Student: How does a nanobody grip a surface where greasy side chains lie among charged arginines? That is the problem posed by this site on the tail protein from Syntrophorhabdus sp. PtaB.Bin047.

The target sequence is: MSIEIADIRDALITQLKADTDITDIFSTRIDYGLGRNITQNMLPSCIRIVQLGRGVTATDAEIEAEFGSGYTWVWAHYRLHVIAIFEQSNEKTAEDAESDYDRKLRKAITKDRELGGLVTDIDIGRTVFRTHPEKDSTHYVILEITALTHERSDVR

The starting nanobody is: QVQLVESGGGSVQAGGSLRLSCVASGDTSGISVMGWFRQAPGKEREGVAALLTRLGLPYYADSVKGRFTVSLDNAKNTVYLQMNSLKPEDTALYYCAAALSPDVDEFFGGEIDYWGQGTQVTVSA

Computed backbone of the complex, before any changes:
Amino acid sequence: MSIEIADIRDALITQLKADTDITDIFSTRIDYGLGRNITQNMLPSCIRIVQLGRGVTATDAEIEAEFGSGYTWVWAHYRLHVIAIFEQSNEKTAEDAESDYDRKLRKAITKDRELGGLVTDIDIGRTVFRTHPEKDSTHYVILEITALTHERSDVR
Amino acid sequence: QVQLVESGGGSVQAGGSLRLSCVASGDTSGISVMGWFRQAPGKEREGVAALLTRLGLPYYADSVKGRFTVSLDNAKNTVYLQMNSLKPEDTALYYCAAALSPDVDEFFGGEIDYWGQGTQVTVSA
């Protein structure tokens, strides 16, 4: 049985919605995916979880095999972004909010690093801060998420 | 592994336009930024445009802002550079570039995971 990146995405959404520091800011506006111009539909703020992909980190040679069959165990990684989007015209207030949201997101995501046992661990990489190139009141806090799994593979 | 293949280069007169294309193939799912660099003879390679692909946010070097537009066709895994109002100073070998990190500042700083082979753009006075 394989793990799907969408299950990890949905588990992250559930975990963020369970954190009151997060929901005090973003309410229930925590969802999957991105439209190309999603900032036009955002009020006052939201979180979006974006799937990037899966890769194999390492292969264990632990094969449960009888004649003509067997399975490989792999360490896989799943890359996602957690993106907070918000409106703020005051530059200092926006910078303070970026730092605050980064801290709160990291705390909420790492509160259960196994996502209820779905994954082995979650690593949060760097946080990237950006403003919209044409509307500098629109801000993005981008967290790089890597979920690590040990899973059975059909590939030998 | 990702392969980037550029096309669309050529020669034009000043004031003209060209559209460059870069087709990405392989495992492109991890790419966060795609864009373009250029290198004129005797100069350092410089960033021209970057697209934070999933948010659809374009960023440009000051020298090309307002004249160049970067865009993406997700269905074709193709990033474009529309170059308008071309100047002789735009003459260069143009490279498609892709990065796994979503940090556009690092992209412009040359932290690139995949490079294309380049396509020549020549602008005559």

Tutor: It has to cover nonpolar patches without stranding charges away from water. Every structure and outcome here is computed, with effects judged by comparing predicted interfaces, and none is measured. Numbering runs sequentially along each chain, not by an antibody scheme.

Student: Mutations are always in the binder, and each trial builds on the running best, initially the starting design. What do L55I in CDR2 and E106L in CDR3 do together?

Tutor: The variant scores far below the start. Binder L55 lies against target L34, I83 and Y140, while E106 forms a salt bridge with target R126, which leucine cannot do. No reliable pose emerges, and the two effects cannot be separated.

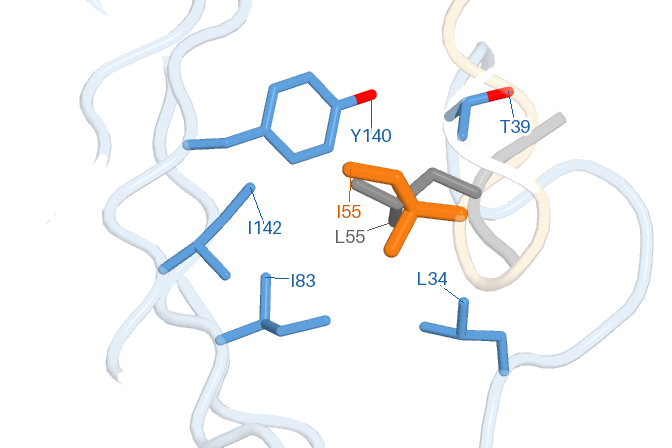
L55I near target L34, I83 and Y140, with the old side chain gray, the new one orange and target residues blue. Here and below, any dashes link polar atoms that lie close in one sampled model; the description keeps to bonds found in a majority of the models.

Student: What about L57Y with D105Y?

Tutor: That is a much poorer predicted binder. L57 in CDR2 rests on target H132, P133 and Y140, and D105 in CDR3 pairs with target R130. The tyrosines add bulk and remove a negative charge; either change might explain the uncertain placement.

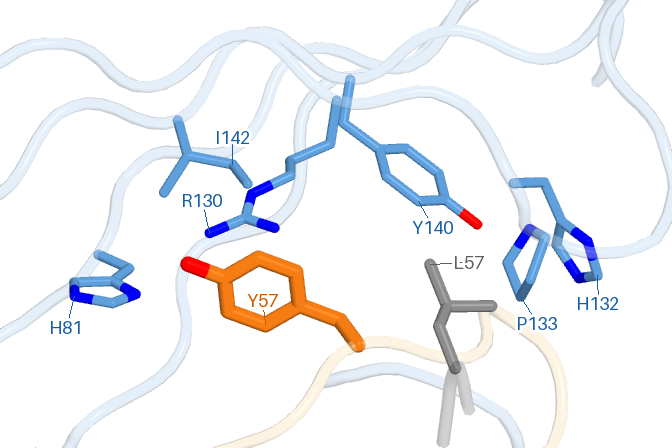
L57Y with target H132, P133 and Y140.

Student: And S29R, G56A and V104S?

Tutor: They are far inferior by the score. S29 in CDR1 grazes target L52 and G53, G56 has no lasting contact, and V104 leans on target R130. Serine offers less nonpolar surface than valine, but without a dependable pose the cause stays open.

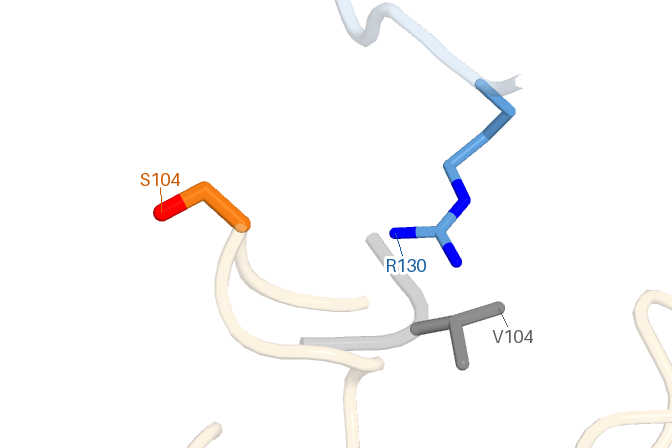
V104S beside target R130, laid onto the earlier design's pose.

Student: Suppose we combine S32G and L55R.

Tutor: The pair scores far below the start, with no convincing docking. S32 in CDR1 only brushes target L52 and H81. Arginine at 55 would bring charge into a greasy patch, a plausible cost, though glycine could also loosen CDR1.

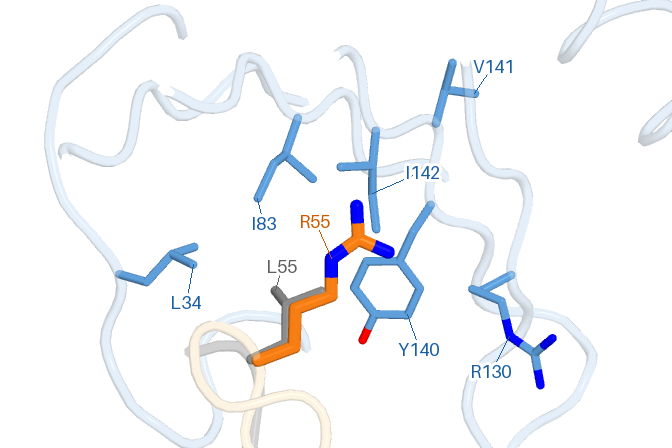
L55R near target L34, I83 and Y140, laid onto the earlier design's pose.

Student: How does S101R fare alone?

Tutor: It is a better predicted binder and becomes the running best. Serine in CDR3 hardly reaches target E144, whereas arginine forms a salt bridge with it and lies against target R126. Those contacts apparently outweigh having two positive charges close together.

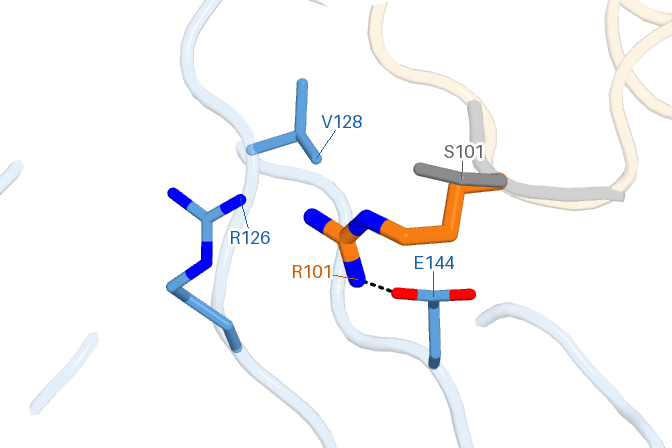
S101R with target R126, V128 and E144.

Student: With R101 in place, what about L55I by itself?

Tutor: It scores far below the running best, and the pose becomes unreliable. Isoleucine is just as greasy as leucine but branches nearer the backbone, so the fit against target L34, I83 and Y140 seems to depend on shape.

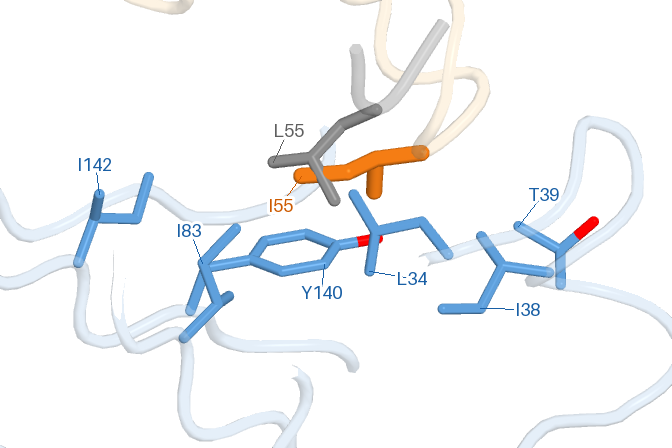
L55I among target L34, I83 and Y140.

Student: And D105W alone?

Tutor: By the score it is greatly inferior, with no trustworthy placement. Tryptophan cannot replace aspartate's salt bridge to target R130. The lost charge, the added bulk or both may be responsible.

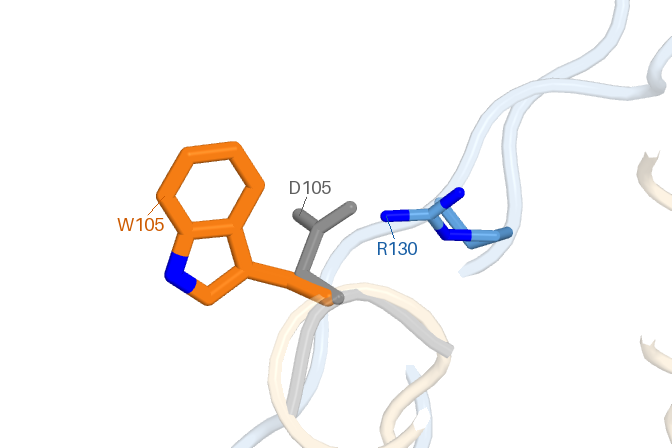
D105W beside target R130, laid onto the earlier design's pose.

Student: What happens with L55S?

Tutor: We get a much poorer predicted binder, again without a settled pose. Small, polar serine would leave target L34, I83 and Y140 less covered. Together with isoleucine, this suggests that position 55 needs both leucine's nonpolar bulk and its shape.

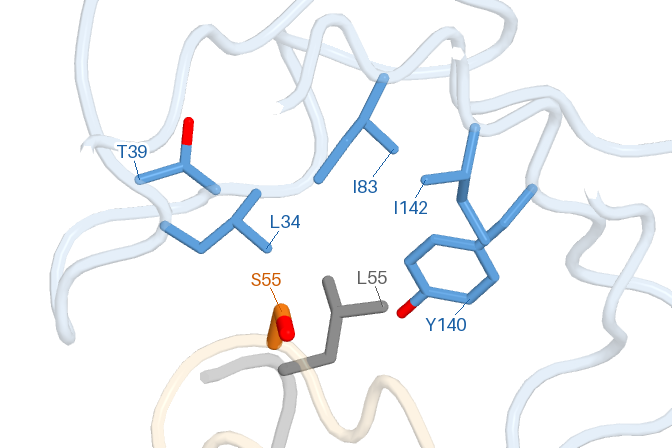
L55S near target L34, I83 and Y140.

Student: How about S29V with G56N?

Tutor: This pair scores above the running best and is carried forward. Valine nestles against target L52, which serine only grazed, while N56, like the glycine, makes no steady contact. Binder R101 also gains a hydrogen bond to the backbone of target R126. Added nonpolar contact is a reasonable explanation, but neither mutation is isolated.

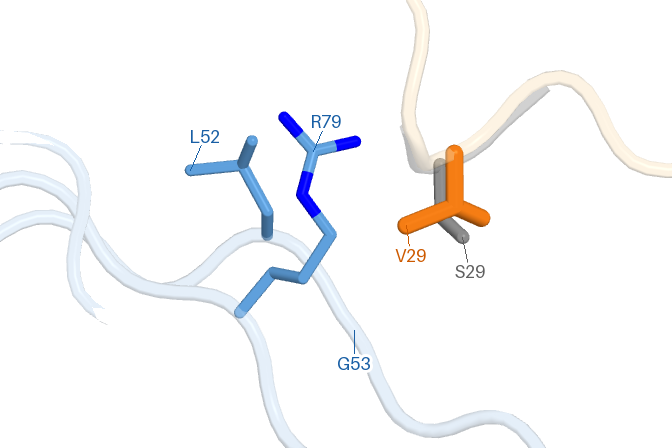
S29V with target L52, G53 and R79.

Student: Next come G30S, R54Y and R101G.

Tutor: The combination is superior by the score, so all three stay. In CDR2, R54 lay against target V50 and L52; tyrosine covers target L34, V50, H81 and I83 and hydrogen-bonds to H81. S30 makes a backbone hydrogen bond to target R79, which G30 was only skimming. Binder P58 gains contact with target P133, and L55 loses target I83. G101 gives up arginine's salt bridge and hydrogen bond, so the other changes presumably compensate.

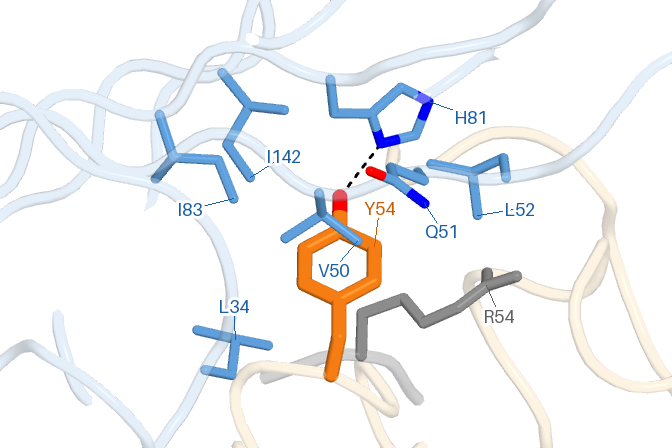
R54Y among target L34, V50, H81 and I83.

Student: What do T53V and Y59F do in CDR2?

Tutor: They give a better predicted binder, the new running best. Neither residue at 53 holds a steady target contact. F59 keeps the ring against target R130 and P133 but loses tyrosine's hydrogen bond to the backbone of target T131. Binder D103 gains a salt bridge to R130, while P58 eases away from P133. The new bridge may explain the gain, though I cannot assign it to either mutation.

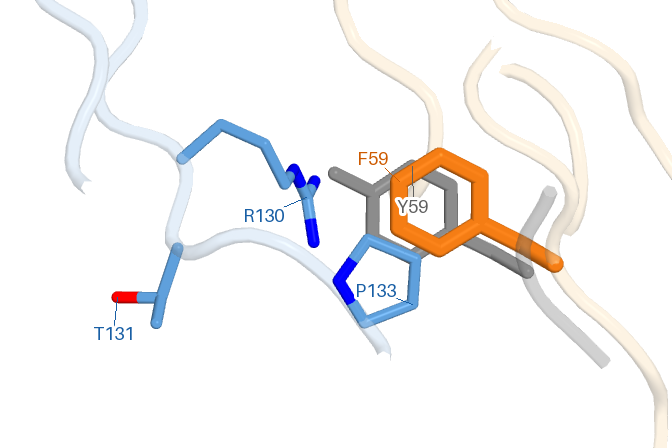
Y59F with target R130, T131 and P133.

Student: And the binder's own L52F, together with D105N?

Tutor: That variant scores far below the running best and cannot be placed reliably. Binder L52 only brushes target I142. Asparagine keeps roughly aspartate's size but lacks the charge for target R130, which hints that charge matters, though phenylalanine could instead crowd CDR2.

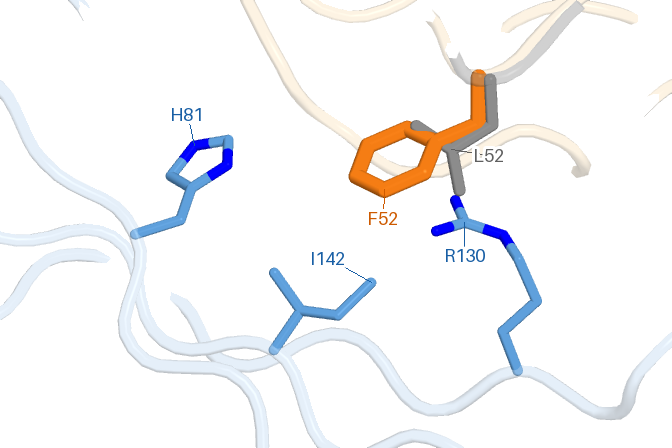
Binder L52F near target H81, R130 and I142.

Student: Consider Y54F, L55R and P58G.

Tutor: The result is far inferior by the score, with an uncertain pose. F54 lacks the hydroxyl for bonding to target H81, R55 brings charge to target L34 and Y140, and G58 removes a rigid proline lightly touching target P133. Any of these could contribute.

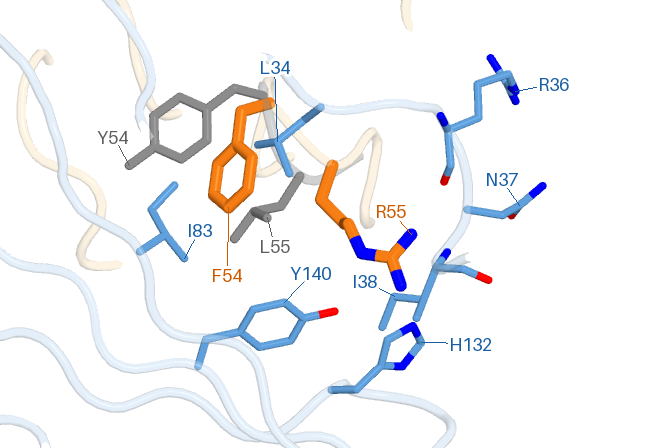
Y54F and L55R near target L34, I83 and Y140, laid onto the earlier design's pose.

Student: What if F59Y restores the tyrosine, alongside F108R?

Tutor: It is a much poorer predicted binder. Y59 still meets target R130 but loses P133 and does not recover the bond to T131. Binder D103 also loses its bridge to R130. Position 108 has no steady target contact either way, so any effect of that arginine is probably indirect, perhaps through the shape of CDR3.

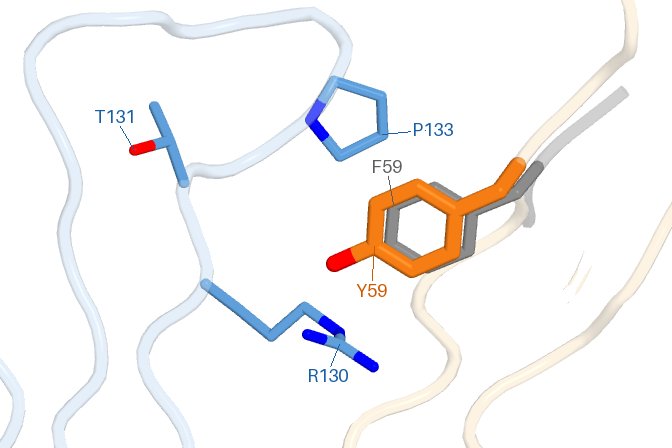
F59Y with target R130, T131 and P133.

Student: How does V104Y do?

Tutor: It scores far below the running best. Tyrosine presses against target R130, which valine now only grazes, and binder P58 and E106 gain contact with target P133 and R126, respectively. But binder D105 loses its bridge to R130, and F59 loses both R130 and P133. The large ring seems to disrupt more useful contacts than it adds.

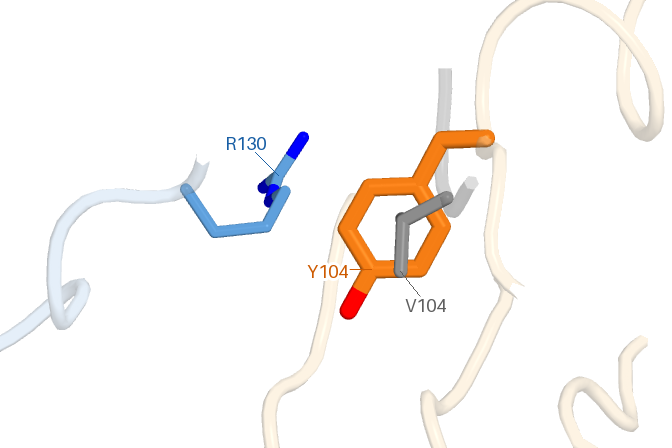
V104Y beside target R130.

Student: What about S30D, L57D and L100E?

Tutor: By the score they are greatly inferior, and no credible pose remains. Binder S30 and L100 make backbone hydrogen bonds to target R79, which need no acidic side chain. D57 would put charge against target H132, P133 and Y140. Shedding water from these acids may be costly, but their effects are entangled.

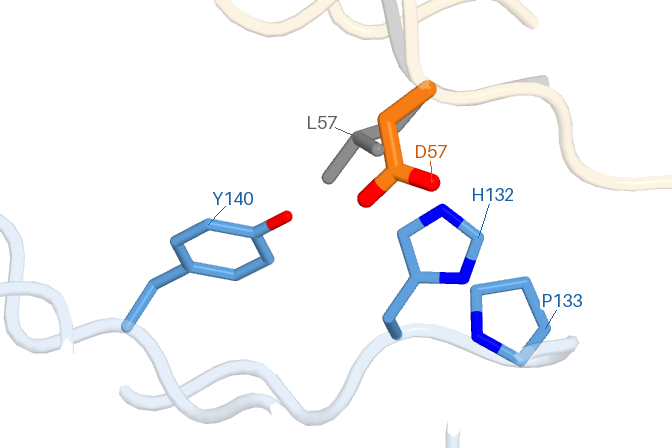
L57D near target H132, P133 and Y140.

Student: And L57P, P58L and D105G?

Tutor: They make a far poorer predicted binder, with no dependable docking. Moving the proline probably reshapes CDR2 where it meets target H132, P133 and Y140, while glycine removes the charge that pairs with target R130. Either could suffice.

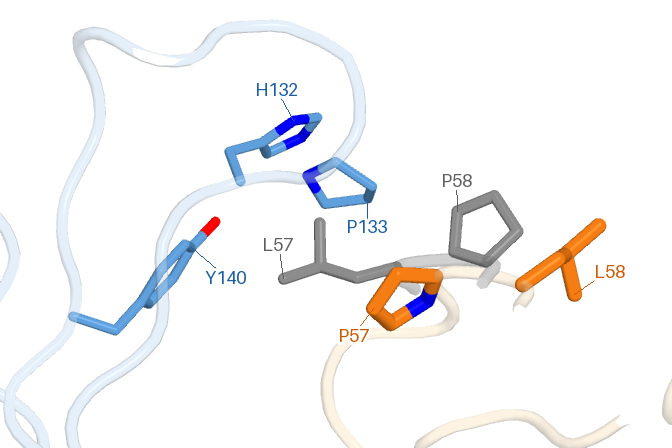
L57P and P58L near target H132, P133 and Y140.

Student: What does Y54R do by itself?

Tutor: It scores far below the running best, and the pose becomes doubtful. It removes the ring covering target L34, V50, H81 and I83, along with the hydroxyl bonded to H81. That supports tyrosine's importance here. The starting design does dock with R54, so the penalty probably depends on the surrounding mutations.

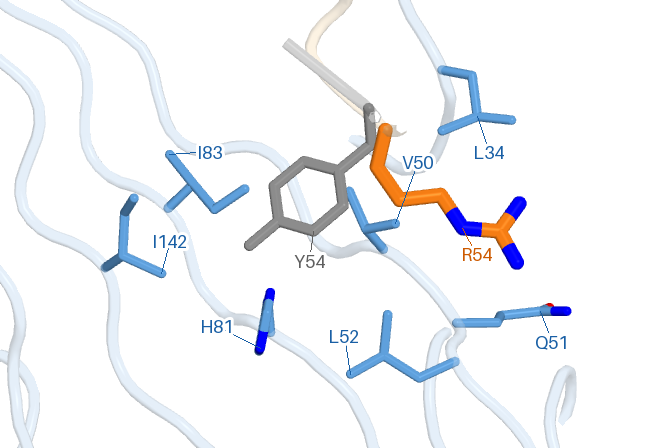
Y54R among target L34, V50, H81 and I83.

Student: Which design is best overall?

Tutor: The one reached with T53V and Y59F, which also carries S29V, G30S, R54Y, G56N and R101G. It scores far above the start and has a confidently predicted interface.

Its sequence is: QVQLVESGGGSVQAGGSLRLSCVASGDTVSISVMGWFRQAPGKEREGVAALLVYLNLPFYADSVKGRFTVSLDNAKNTVYLQMNSLKPEDTALYYCAAALGPDVDEFFGGEIDYWGQGTQVTVSA

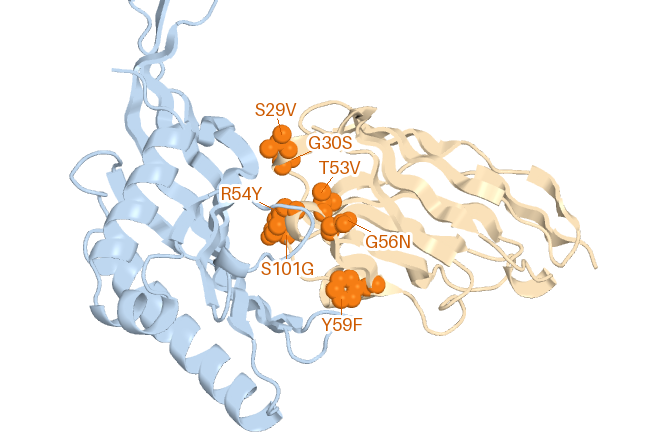
The whole final complex, with the target pale blue, the binder pale orange and side chains that differ from the start as orange spheres.

Student: So what does this target want from a binder?

Tutor: The predictions favor a closely fitted, largely nonpolar CDR2: tyrosine at 54 for the patch around target H81, leucine at 55 against target L34 and Y140, and leucine at 57 with phenylalanine at 59 around target P133. Evidence is firmest for 54 and 55, since 57 and 59 change only alongside other positions.

In CDR3, they favor acids facing the target's arginines, with D103 and D105 at R130 and E106 at R126. Binder P102, never varied, covers target H81, V128, I142 and E144, while binder S30 and L100 hold target R79 through backbone hydrogen bonds. The predictions argue against replacing L55 even with its isomer, putting charge into the greasy patch, giving up the acid at 105, or crowding target R130 with a large ring at 104.